# Antibody Fv variants against a Balneolaceae aspartate kinase

Target, aspartate kinase from Balneolaceae (possibly one domain): MEIIKIELGKLLKSVSESRDFCIDRLISSLINREGILDIKKSNLVTDKPQLTISFDPEIISEYQVKRMVQETANSLNQTFGHFQIRLNEFKDYGKLKAASAVLKNMKGVMNVLIVPTGSLFIEFNKYITQESILNEVIKNLNVLS

Starting Fv, heavy chain (HC) and light chain (LC): VH: QVQLQESGPGLVKPSETLSLTCTVSGFSVRGANVHWVRQAPGKGLEWLGVIFGGRFKEYNTPFTSRLTISVDTSKNQFSLKLSSVTAADTAVYYCARSYKNALDHWGQGTLVTVSS VL: EIVLTQSPDFQSVTPKEKVTITCRASQSVYKVLHWYQQKPDQSPKLLIKHASKLESGIPSRFSGSGSGTDFTLTINSLEAEDAATYYCQQGYEAPDTFGQGTKLEIK

A model of the two together, with the target as the first chain:
């Protein structure tokens, strides 16, 4: 059995957010691969999130594991985009909830949630929509101050 | 047949070092990830740490200064040492193997009592 | 660290009834949540892995569901041997954490 550690911040652009869904997508993609024996996220040793991967080198080489991780991360970074709107930019909480409901129903919007830093966080699929389209919808809803 | 078994002294004096061995069979210590978990009498489960393939270690934060997890490949054993023990360290101690993140095999546990 | 809160703490149940135990995480653990059964004076036993995957050799009356922060263990048609304490555990982020446990007793 071989083991590698990889810093998530070097793979995924939004890993500093506790709600970066691409971490789950990465782990879910890797844990099911033949030869991958275990995966665990940790930041106990450093202030930066790390991924510990154990694998069977008779089934998958260290090079193949590193390549697969990097290729998966590159695909996730290309596919998913993120932006935030500070909560204090909304006229009121009712307007914020209205904007959230509209965004959640739009094609290509994957996640809409309030994050601890005081923002509305939006994740979208870059092959289906783009930030400029979503911003135009928000402006047309007349929900910002 | 995957098996794990904890062994060590059942009684440890305060301020001394608790030392336990996990003897494994049906797999090599270098081919498995082993966790240590404890359970105080009448209480829930508390994760102590993990050793990955006998090489990489992670400890739960309260234990980083007192806990050492190690391996002896010649005996196919994992070891746990917890220094400066108090009555709060009285518990049943388990070793458990992980596979695909889940703890699929557990030892029977060994009770360690910290008392004068 | 990620806190797991189980509900209920204790339940007395009639055989053949359906039992539901919940586990709530303080932050998302996605699907990296496992369920264990512990009978008196025994070590824990893995029941469900990755929220919903039944471990080999576990009776099909056990099932799991959920993702993110809200998870459920279900026992369809409770048996007498199911009297035990049940724990959820997240393995997503170290340190691993367990729920406080749910004790089931049979009436």
């Amino acid at each position: 059995m071989e083991i590698i550690k990889i810093e998530l911040g070097k793979l995924l652009k939004s890993v500093s957010e506790s709600r970066d869904f691409c971490i789950d997508r990465l782990i879910s993609s890797l844990i099911n691969r033949e030869g991958i024996l275990d995966i665990k996220k940790s930041n106990l040793v450093t202030d930066k999130p790390q991924l510990t991967i154990s694998f069977d080198p008779e089934i998958i080489s260290e090079y193949q594991v590193k390549r697969m991780v990097q290729e998966t991360a590159n695909s996730l970074n290309q596919t998913f985009g993120h932006f935030q709107i500070r909560l204090n930019e909304f006229k009121d909480y009712g307007k914020l909830k209205a904007a959230s409901a509209v965004l959640k129903n739009m094609k290509g919007v994957m996640n809409v949630l309030i994050v601890p830093t005081g923002s509305l966080f939006i994740e979208f699929n870059k092959y289906i929509t783009q930030e400029s389209i979503l911003n135009e919808v928000i402006k047309n809803l007349n929900v910002l101050s | 047949q995957v098996q794990l078994q904890e062994s060590g002294p059942g009684l440890v004096k305060p301020s001394e070092t608790l030392s336990l061995t996990c003897t494994v069979s049906g797999f090599s210590v270098r081919g498995a990830n082993v966790h240590w978990v404890r359970q105080a009498p009448g209480k829930g489960l508390e994760w102590l740490g993990v050793i990955f393939g006998g090489r990489f270690k992670e400890y739960n934060t309260p234990f980083t200064s007192r806990l050492t997890i190690s391996v002896d490949t010649s005996k196919n054993q994992f070891s746990l040492k917890l220094s400066s023990v108090t009555a709060a360290d009285t518990a049943v101690y388990y070793c458990a193997r992980s596979y695909k993140n889940a703890l699929d095999h557990w030892g029977q546990g060994t009770l360690v009592t910290v008392s004068s | 660290e990620i806190v797991l809160t189980q509900s209920p703490d204790f339940q007395s149940v009639t055989p053949k009834e359906k039992v539901t135990i919940t586990c709530r995480a303080s932050q998302s653990v996605y699907k990296v949540l496992h369920w264990y059964q512990q009978k008196p004076d025994q070590s824990p036993k893995l029941l469900i892995k990755h929220a919903s995957k039944l471990e080999s050799g576990i009776p099909s009356r056990f099932s799991g569901s959920g993702s993110g922060t809200d998870f459920t263990l279900t026992i369809n048609s409770l048996e007498a041997e199911d009297a035990a304490t049940y724990y959820c555990q997240q393995g997503y982020e170290a340190p691993d954490t367990f729920g406080q446990g749910t004790k089931l007793e049979i009436k």

The site centers on the target's Leu37–Ser42 strand, flanked by Met1, Ile3, Lys5, Thr52 and Ser54 on one side and a helix bearing Asp24, Ile27, Ser28 and Ile31 on the other. Binder residues are marked HC or LC; all others are the target's. Numbering is sequential along each chain.

All structures and outcomes here are computed predictions, not measurements.

## HC F52N/K100G

HC Phe52 rests against Ile3, Lys40 and Thr52, while HC Lys100 hydrogen-bonds to the backbone of Ile31, Ile36 and Leu37. The variant ranks far below the start. No reliable pose emerges, plausibly because aromatic packing and side-chain hydrogen bonds vanish together.

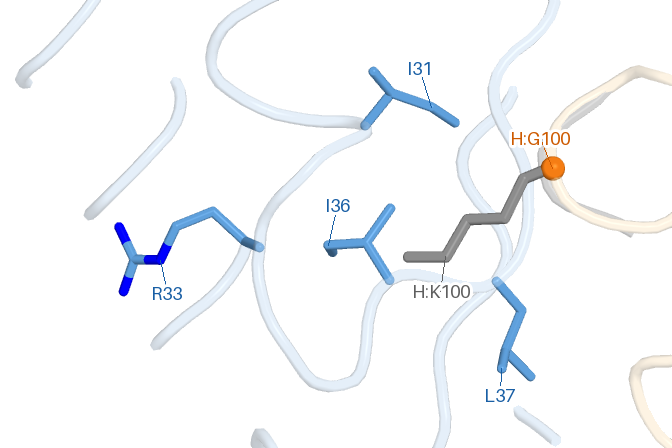
HC K100G overlaid on the earlier pose near Ile31, Ile36 and Leu37, with the old side chain gray, the new one orange and target residues blue. These views use one predicted model apiece and draw its polar contacts as dashes; the description keeps to bonds found in a majority of the models.

## HC K100F / LC A94Y

HC Lys100 reaches the backbone at the helix's end; LC Ala94 touches Ser42 and Leu44 and pairs with the Lys41 backbone. The predicted loss is large, with no dependable complex. Phenylalanine cannot donate lysine's side-chain hydrogen bonds and tyrosine may crowd the strand, so either could be responsible.

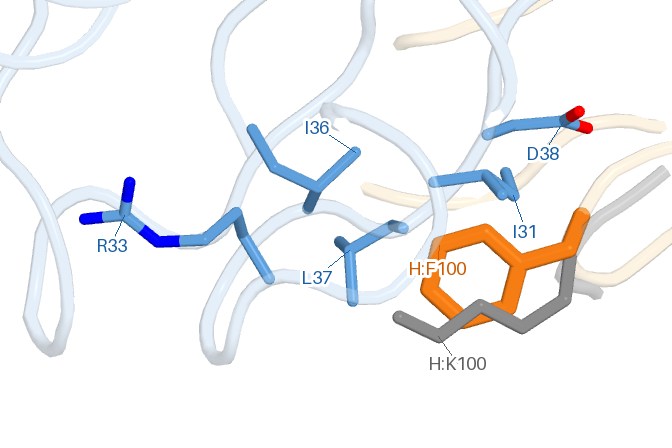
HC K100F overlaid on the earlier pose near Ile31, Ile36 and Asp38.

## LC Y30S/Y92L

LC Tyr30 contacts Phe21, Asp24 and the Asp20 backbone; LC Tyr92 lies against Ile23, Ile27 and Lys41. The modelled interface improves, and this variant becomes the current lead.

LC Ser30 touches Asp24 and hydrogen-bonds to Ser28, while LC Leu92 keeps Ile27 and the backbone bond to Lys41. LC Ser28 now bonds to Asp24, LC His50 meets Ile31, and HC Arg55 pairs with Glu2. Smaller side chains may let the light chain settle against the helix.

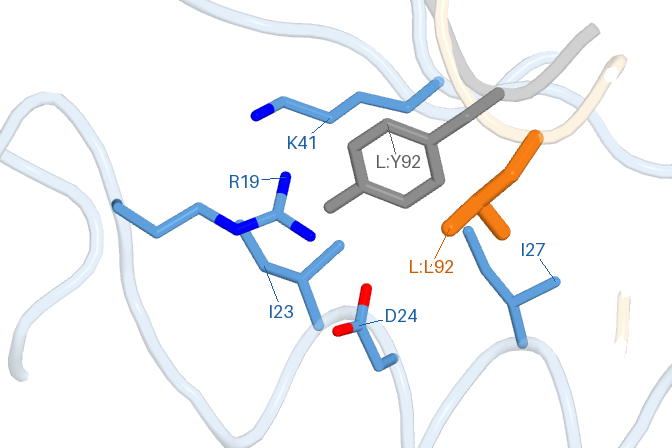
LC Y92L beside Ile23, Ile27 and Lys41.

## HC N33G / LC E93D

HC Asn33 hydrogen-bonds to Asp38 and Ser54, and LC Glu93 forms a salt bridge with Lys41. This pair ranks lower than the current lead. Glycine makes no lasting contact, and the shorter aspartate only grazes Lys41 and Asn43. Lost polar reach at either position could explain the result.

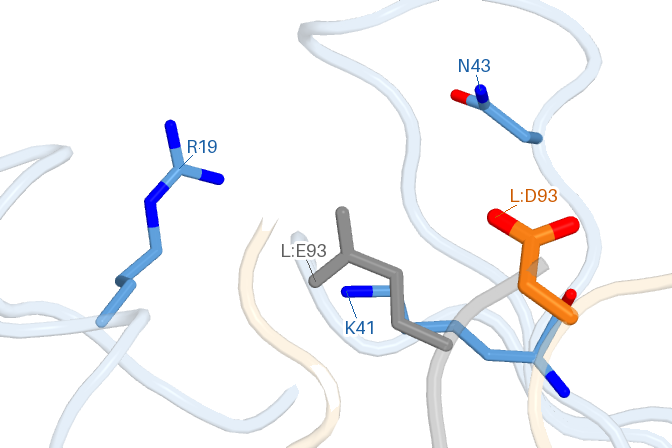
LC E93D near Lys41 and Asn43.

## LC S30Y

LC Ser30, which contacts Asp24 and Ser28, returns to tyrosine. The modelled interface deteriorates. The ring covers Ile23, Asp24 and Ile27, but the hydrogen bond to target Ser28 goes, as does that between LC Ser28 and Asp24. Serine thus helps in its own right alongside LC Leu92, probably by suiting the helix's polar side chains.

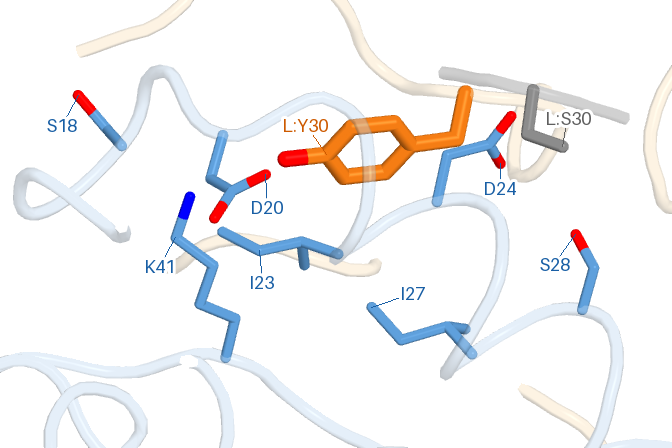
LC S30Y with Ile23, Asp24, Ile27 and Ser28.

## LC A94I

LC Ala94 shares a backbone hydrogen bond with Lys41. Isoleucine brings a predicted loss. It keeps that bond and adds packing against Lys40 and Ser42, but HC Glu58 loses its bond to Ser42. The branched side chain may disturb its neighbors.

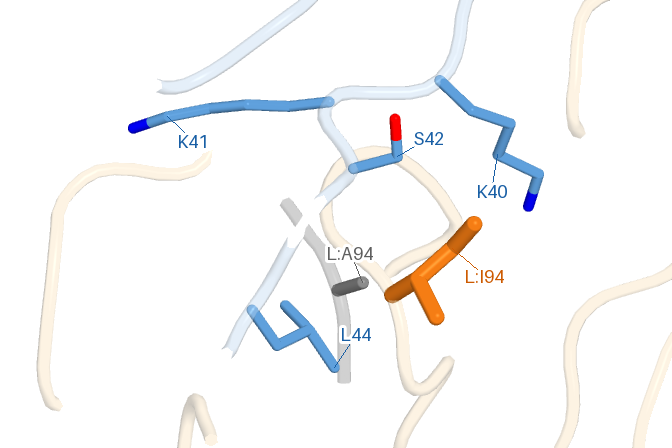
LC A94I beside Lys40, Lys41 and Ser42.

## HC N101R

HC Asn101 touches Ile31, bonds through its backbone to Asp38, and hydrogen-bonds to the Ile39 backbone. Arginine ranks much lower, leaving the binding mode uncertain. It is probably too long for a place where a compact amide meets the strand.

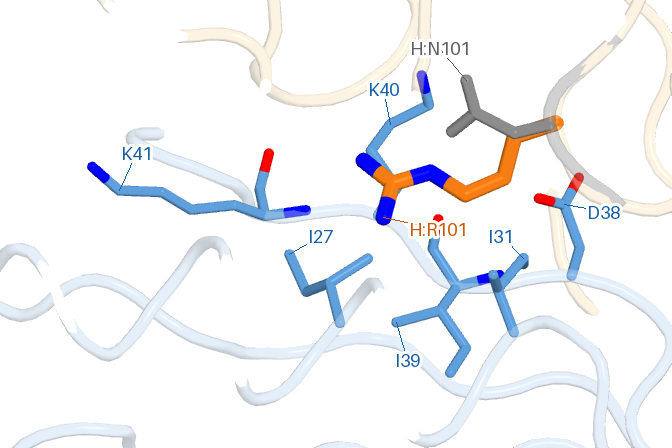
HC N101R overlaid on the earlier pose near Ile31, Asp38 and Ile39.

## HC R55N

HC Arg55 bonds to the Met1 backbone and forms a salt bridge with Glu2. The modelled interface deteriorates sharply, and the Fv cannot be placed with confidence. Asparagine likely lacks the length and charge to engage the target's N-terminal residues.

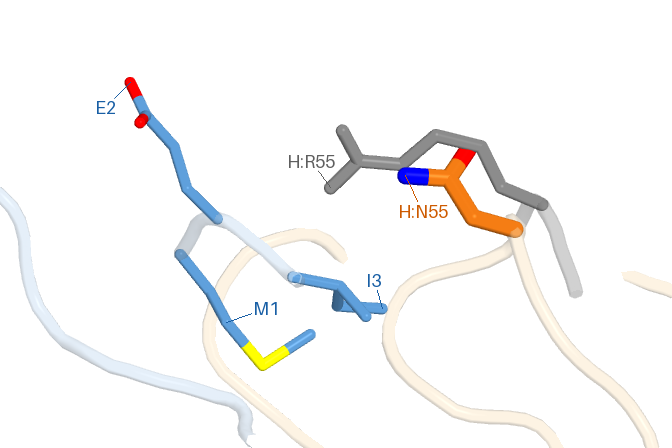
HC R55N near Met1, Glu2 and Ile3.

## HC R55N / LC G91R

The same mutation of HC Arg55, partner of Met1 and Glu2, joins one at LC Gly91, whose backbone bonds to Lys40. A large predicted loss follows, without a trustworthy pose. Arginine near Lys40 could be repelled, but HC R55N already causes such a loss alone.

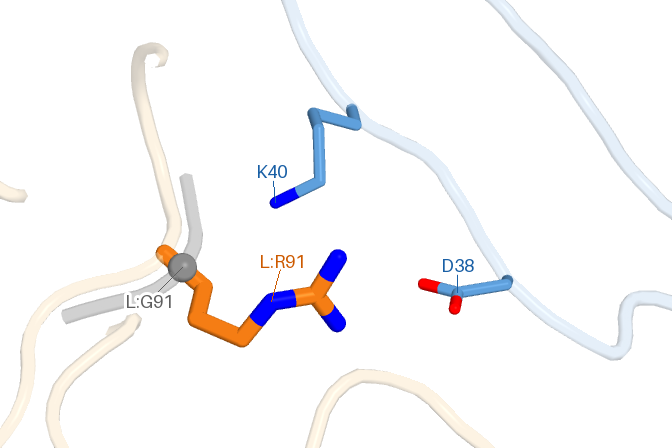
LC G91R overlaid on the earlier pose near Asp38 and Lys40.

## LC G91Q/A94E

LC Gly91 and LC Ala94 use their backbones to bond with Lys40 and Lys41, respectively. The variant ranks far lower and has no well-defined pose. Although glutamate might complement the lysines, larger side chains may prevent this loop's close approach.

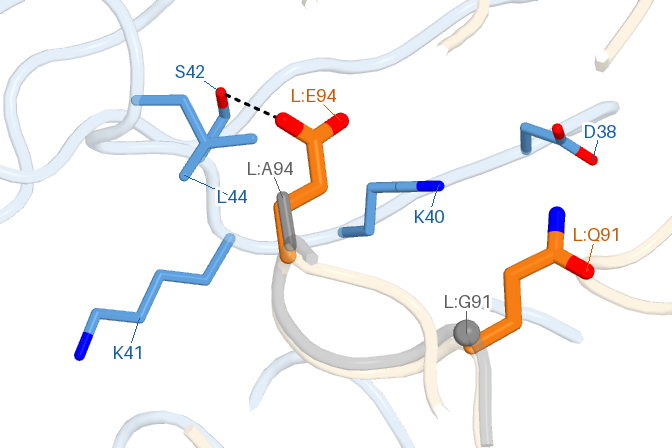
LC G91Q/A94E with Asp38, Lys40, Lys41 and Ser42.

## HC F52Y/R55I

In the current lead, HC Phe52 contacts Lys40 and Thr52, and HC Arg55 holds Met1 and Glu2. The result is a steep predicted loss, with contacts too uncertain to read. Removing the arginine is a plausible cause; the tyrosine's own effect is unknown.

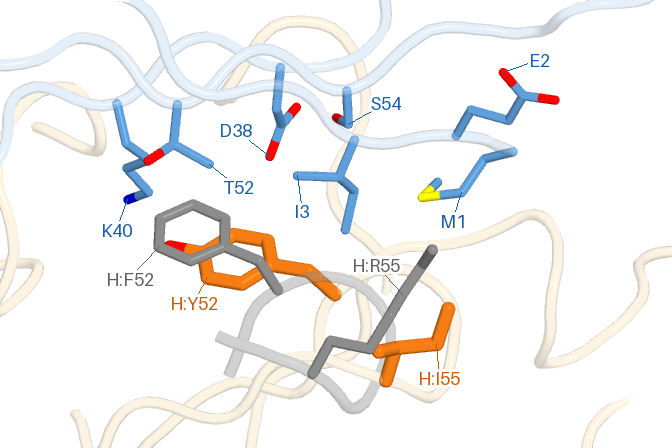
HC F52Y/R55I near Met1, Glu2, Lys40 and Thr52.

## LC D96E

LC Asp96 forms a salt bridge with Lys40. Glutamate ranks lower. The bridge survives, but HC Asn33 loses Ser54, HC Phe52 loses Thr52, and HC Arg55 loses Glu2. One extra methylene may shift how the whole Fv sits.

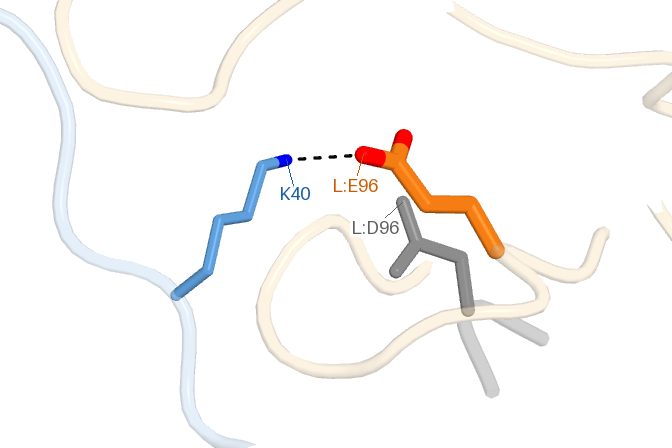
LC D96E beside Lys40.

## HC R30S / LC L92Y

HC Arg30 only brushes Met1, while LC Leu92 contacts Ile27 and the Lys41 backbone. The modelled interface deteriorates greatly, leaving no reliable pose. The contacts do not explain so large an effect, since the start accommodates LC Tyr92, and neither mutation is tested alone.

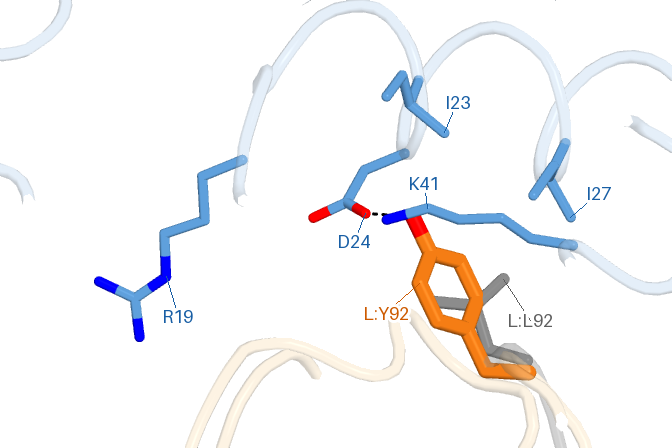
LC L92Y near Ile23, Ile27 and Lys41.

## HC F56Q

HC Phe56 lies against Ile3 and Lys5. The ranking is essentially unchanged, so the current lead stays. Glutamine merely skims Ile3, Lys5 and Thr52, and contacts elsewhere are both gained and lost. The aromatic ring appears dispensable.

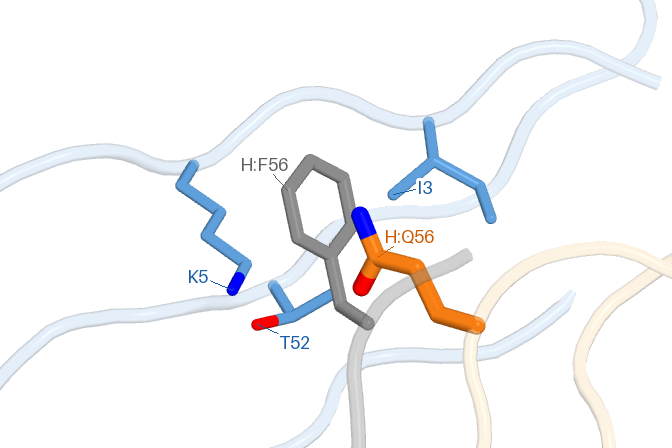
HC F56Q with Ile3, Lys5 and Thr52.

## HC F52M

HC Phe52 sits against Lys40 and Thr52. Methionine gives a predicted gain and is carried into the current lead. It makes only glancing contact with Met1 and Ile3, but HC Asn33 gains Met1 and HC Lys100 adds contacts with Ile36 and Asp38. Hydrogen bonds from HC Glu58 and LC Ala94 are lost. Flexibility may help the neighboring loops settle, though the contacts offer no clear explanation.

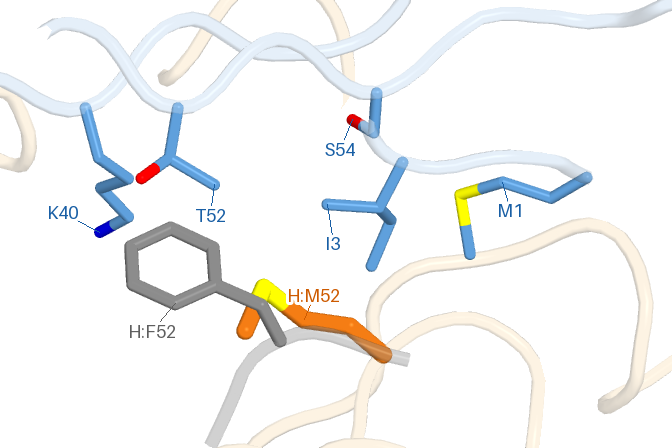
HC F52M near Met1, Ile3, Lys40 and Thr52.

## HC M52W/F56I

HC Met52 lightly touches Met1 and Ile3, and HC Phe56 now rests on Ile3. The variant ranks higher and becomes the current lead.

HC Trp52 spreads across Ile3, Asp38, Ile39, Lys40, Thr52 and Ser54, while HC Ile56 contacts Ile3 and Lys5. HC Glu58 recovers Ser42, and framework HC Trp47 reaches Leu44. The broad indole probably covers the sheet better, perhaps with isoleucine making room, but their contributions are not separated.

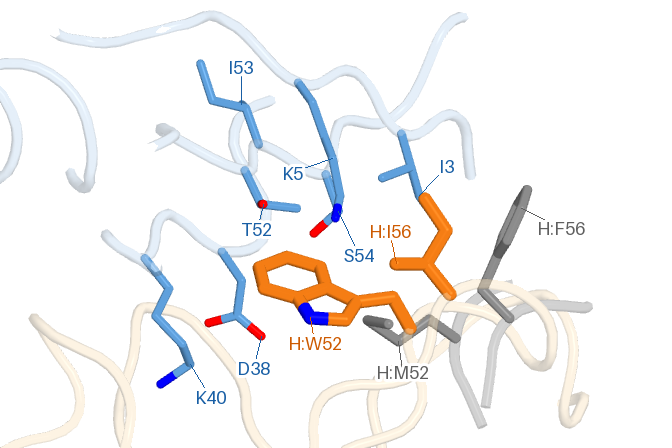
HC M52W/F56I with Ile3, Lys5, Asp38, Lys40 and Thr52.

## HC F52W/F56I / LC Y30S/Y92L

The best design overall carries these four mutations and ranks far above the start. Its interface is predicted with moderate confidence.

Final Fv: VH: QVQLQESGPGLVKPSETLSLTCTVSGFSVRGANVHWVRQAPGKGLEWLGVIWGGRIKEYNTPFTSRLTISVDTSKNQFSLKLSSVTAADTAVYYCARSYKNALDHWGQGTLVTVSS VL: EIVLTQSPDFQSVTPKEKVTITCRASQSVSKVLHWYQQKPDQSPKLLIKHASKLESGIPSRFSGSGSGTDFTLTINSLEAEDAATYYCQQGLEAPDTFGQGTKLEIK

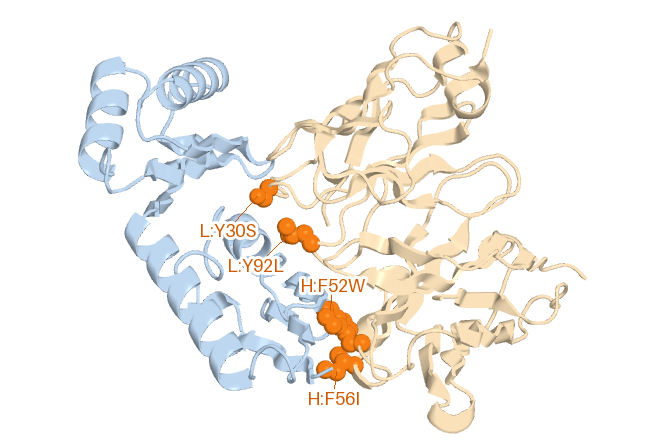
The whole final complex, with the target pale blue, the binder pale orange and side chains that differ from the start as orange spheres.

## What this target wants from a binder

Along the central strand, the predictions favor polar partners of suitable length. HC Lys100 and HC Asn101 bond to the target backbone, HC Asn33 and HC Ser98 meet Asp38, and LC Asp96 and LC Glu93 pair with Lys40 and Lys41. Small residues at LC 91 and LC 94 seem to suit close backbone contact, and HC Arg55 supplies the reach to Met1.

Over the sheet, the favored combination is a broad tryptophan at HC 52 with isoleucine at the more tolerant HC 56. Against the helix, it is a small hydrogen-bonding serine at LC 30 with aliphatic leucine at LC 92.

The predictions disfavor added bulk at LC 30, LC 94 or HC 101, shortening HC Arg55, and lengthening LC Asp96 even with its charge preserved. Replacing HC Lys100, HC Asn33, LC Gly91 or LC Glu93 also looks risky, though that evidence comes only from paired mutations.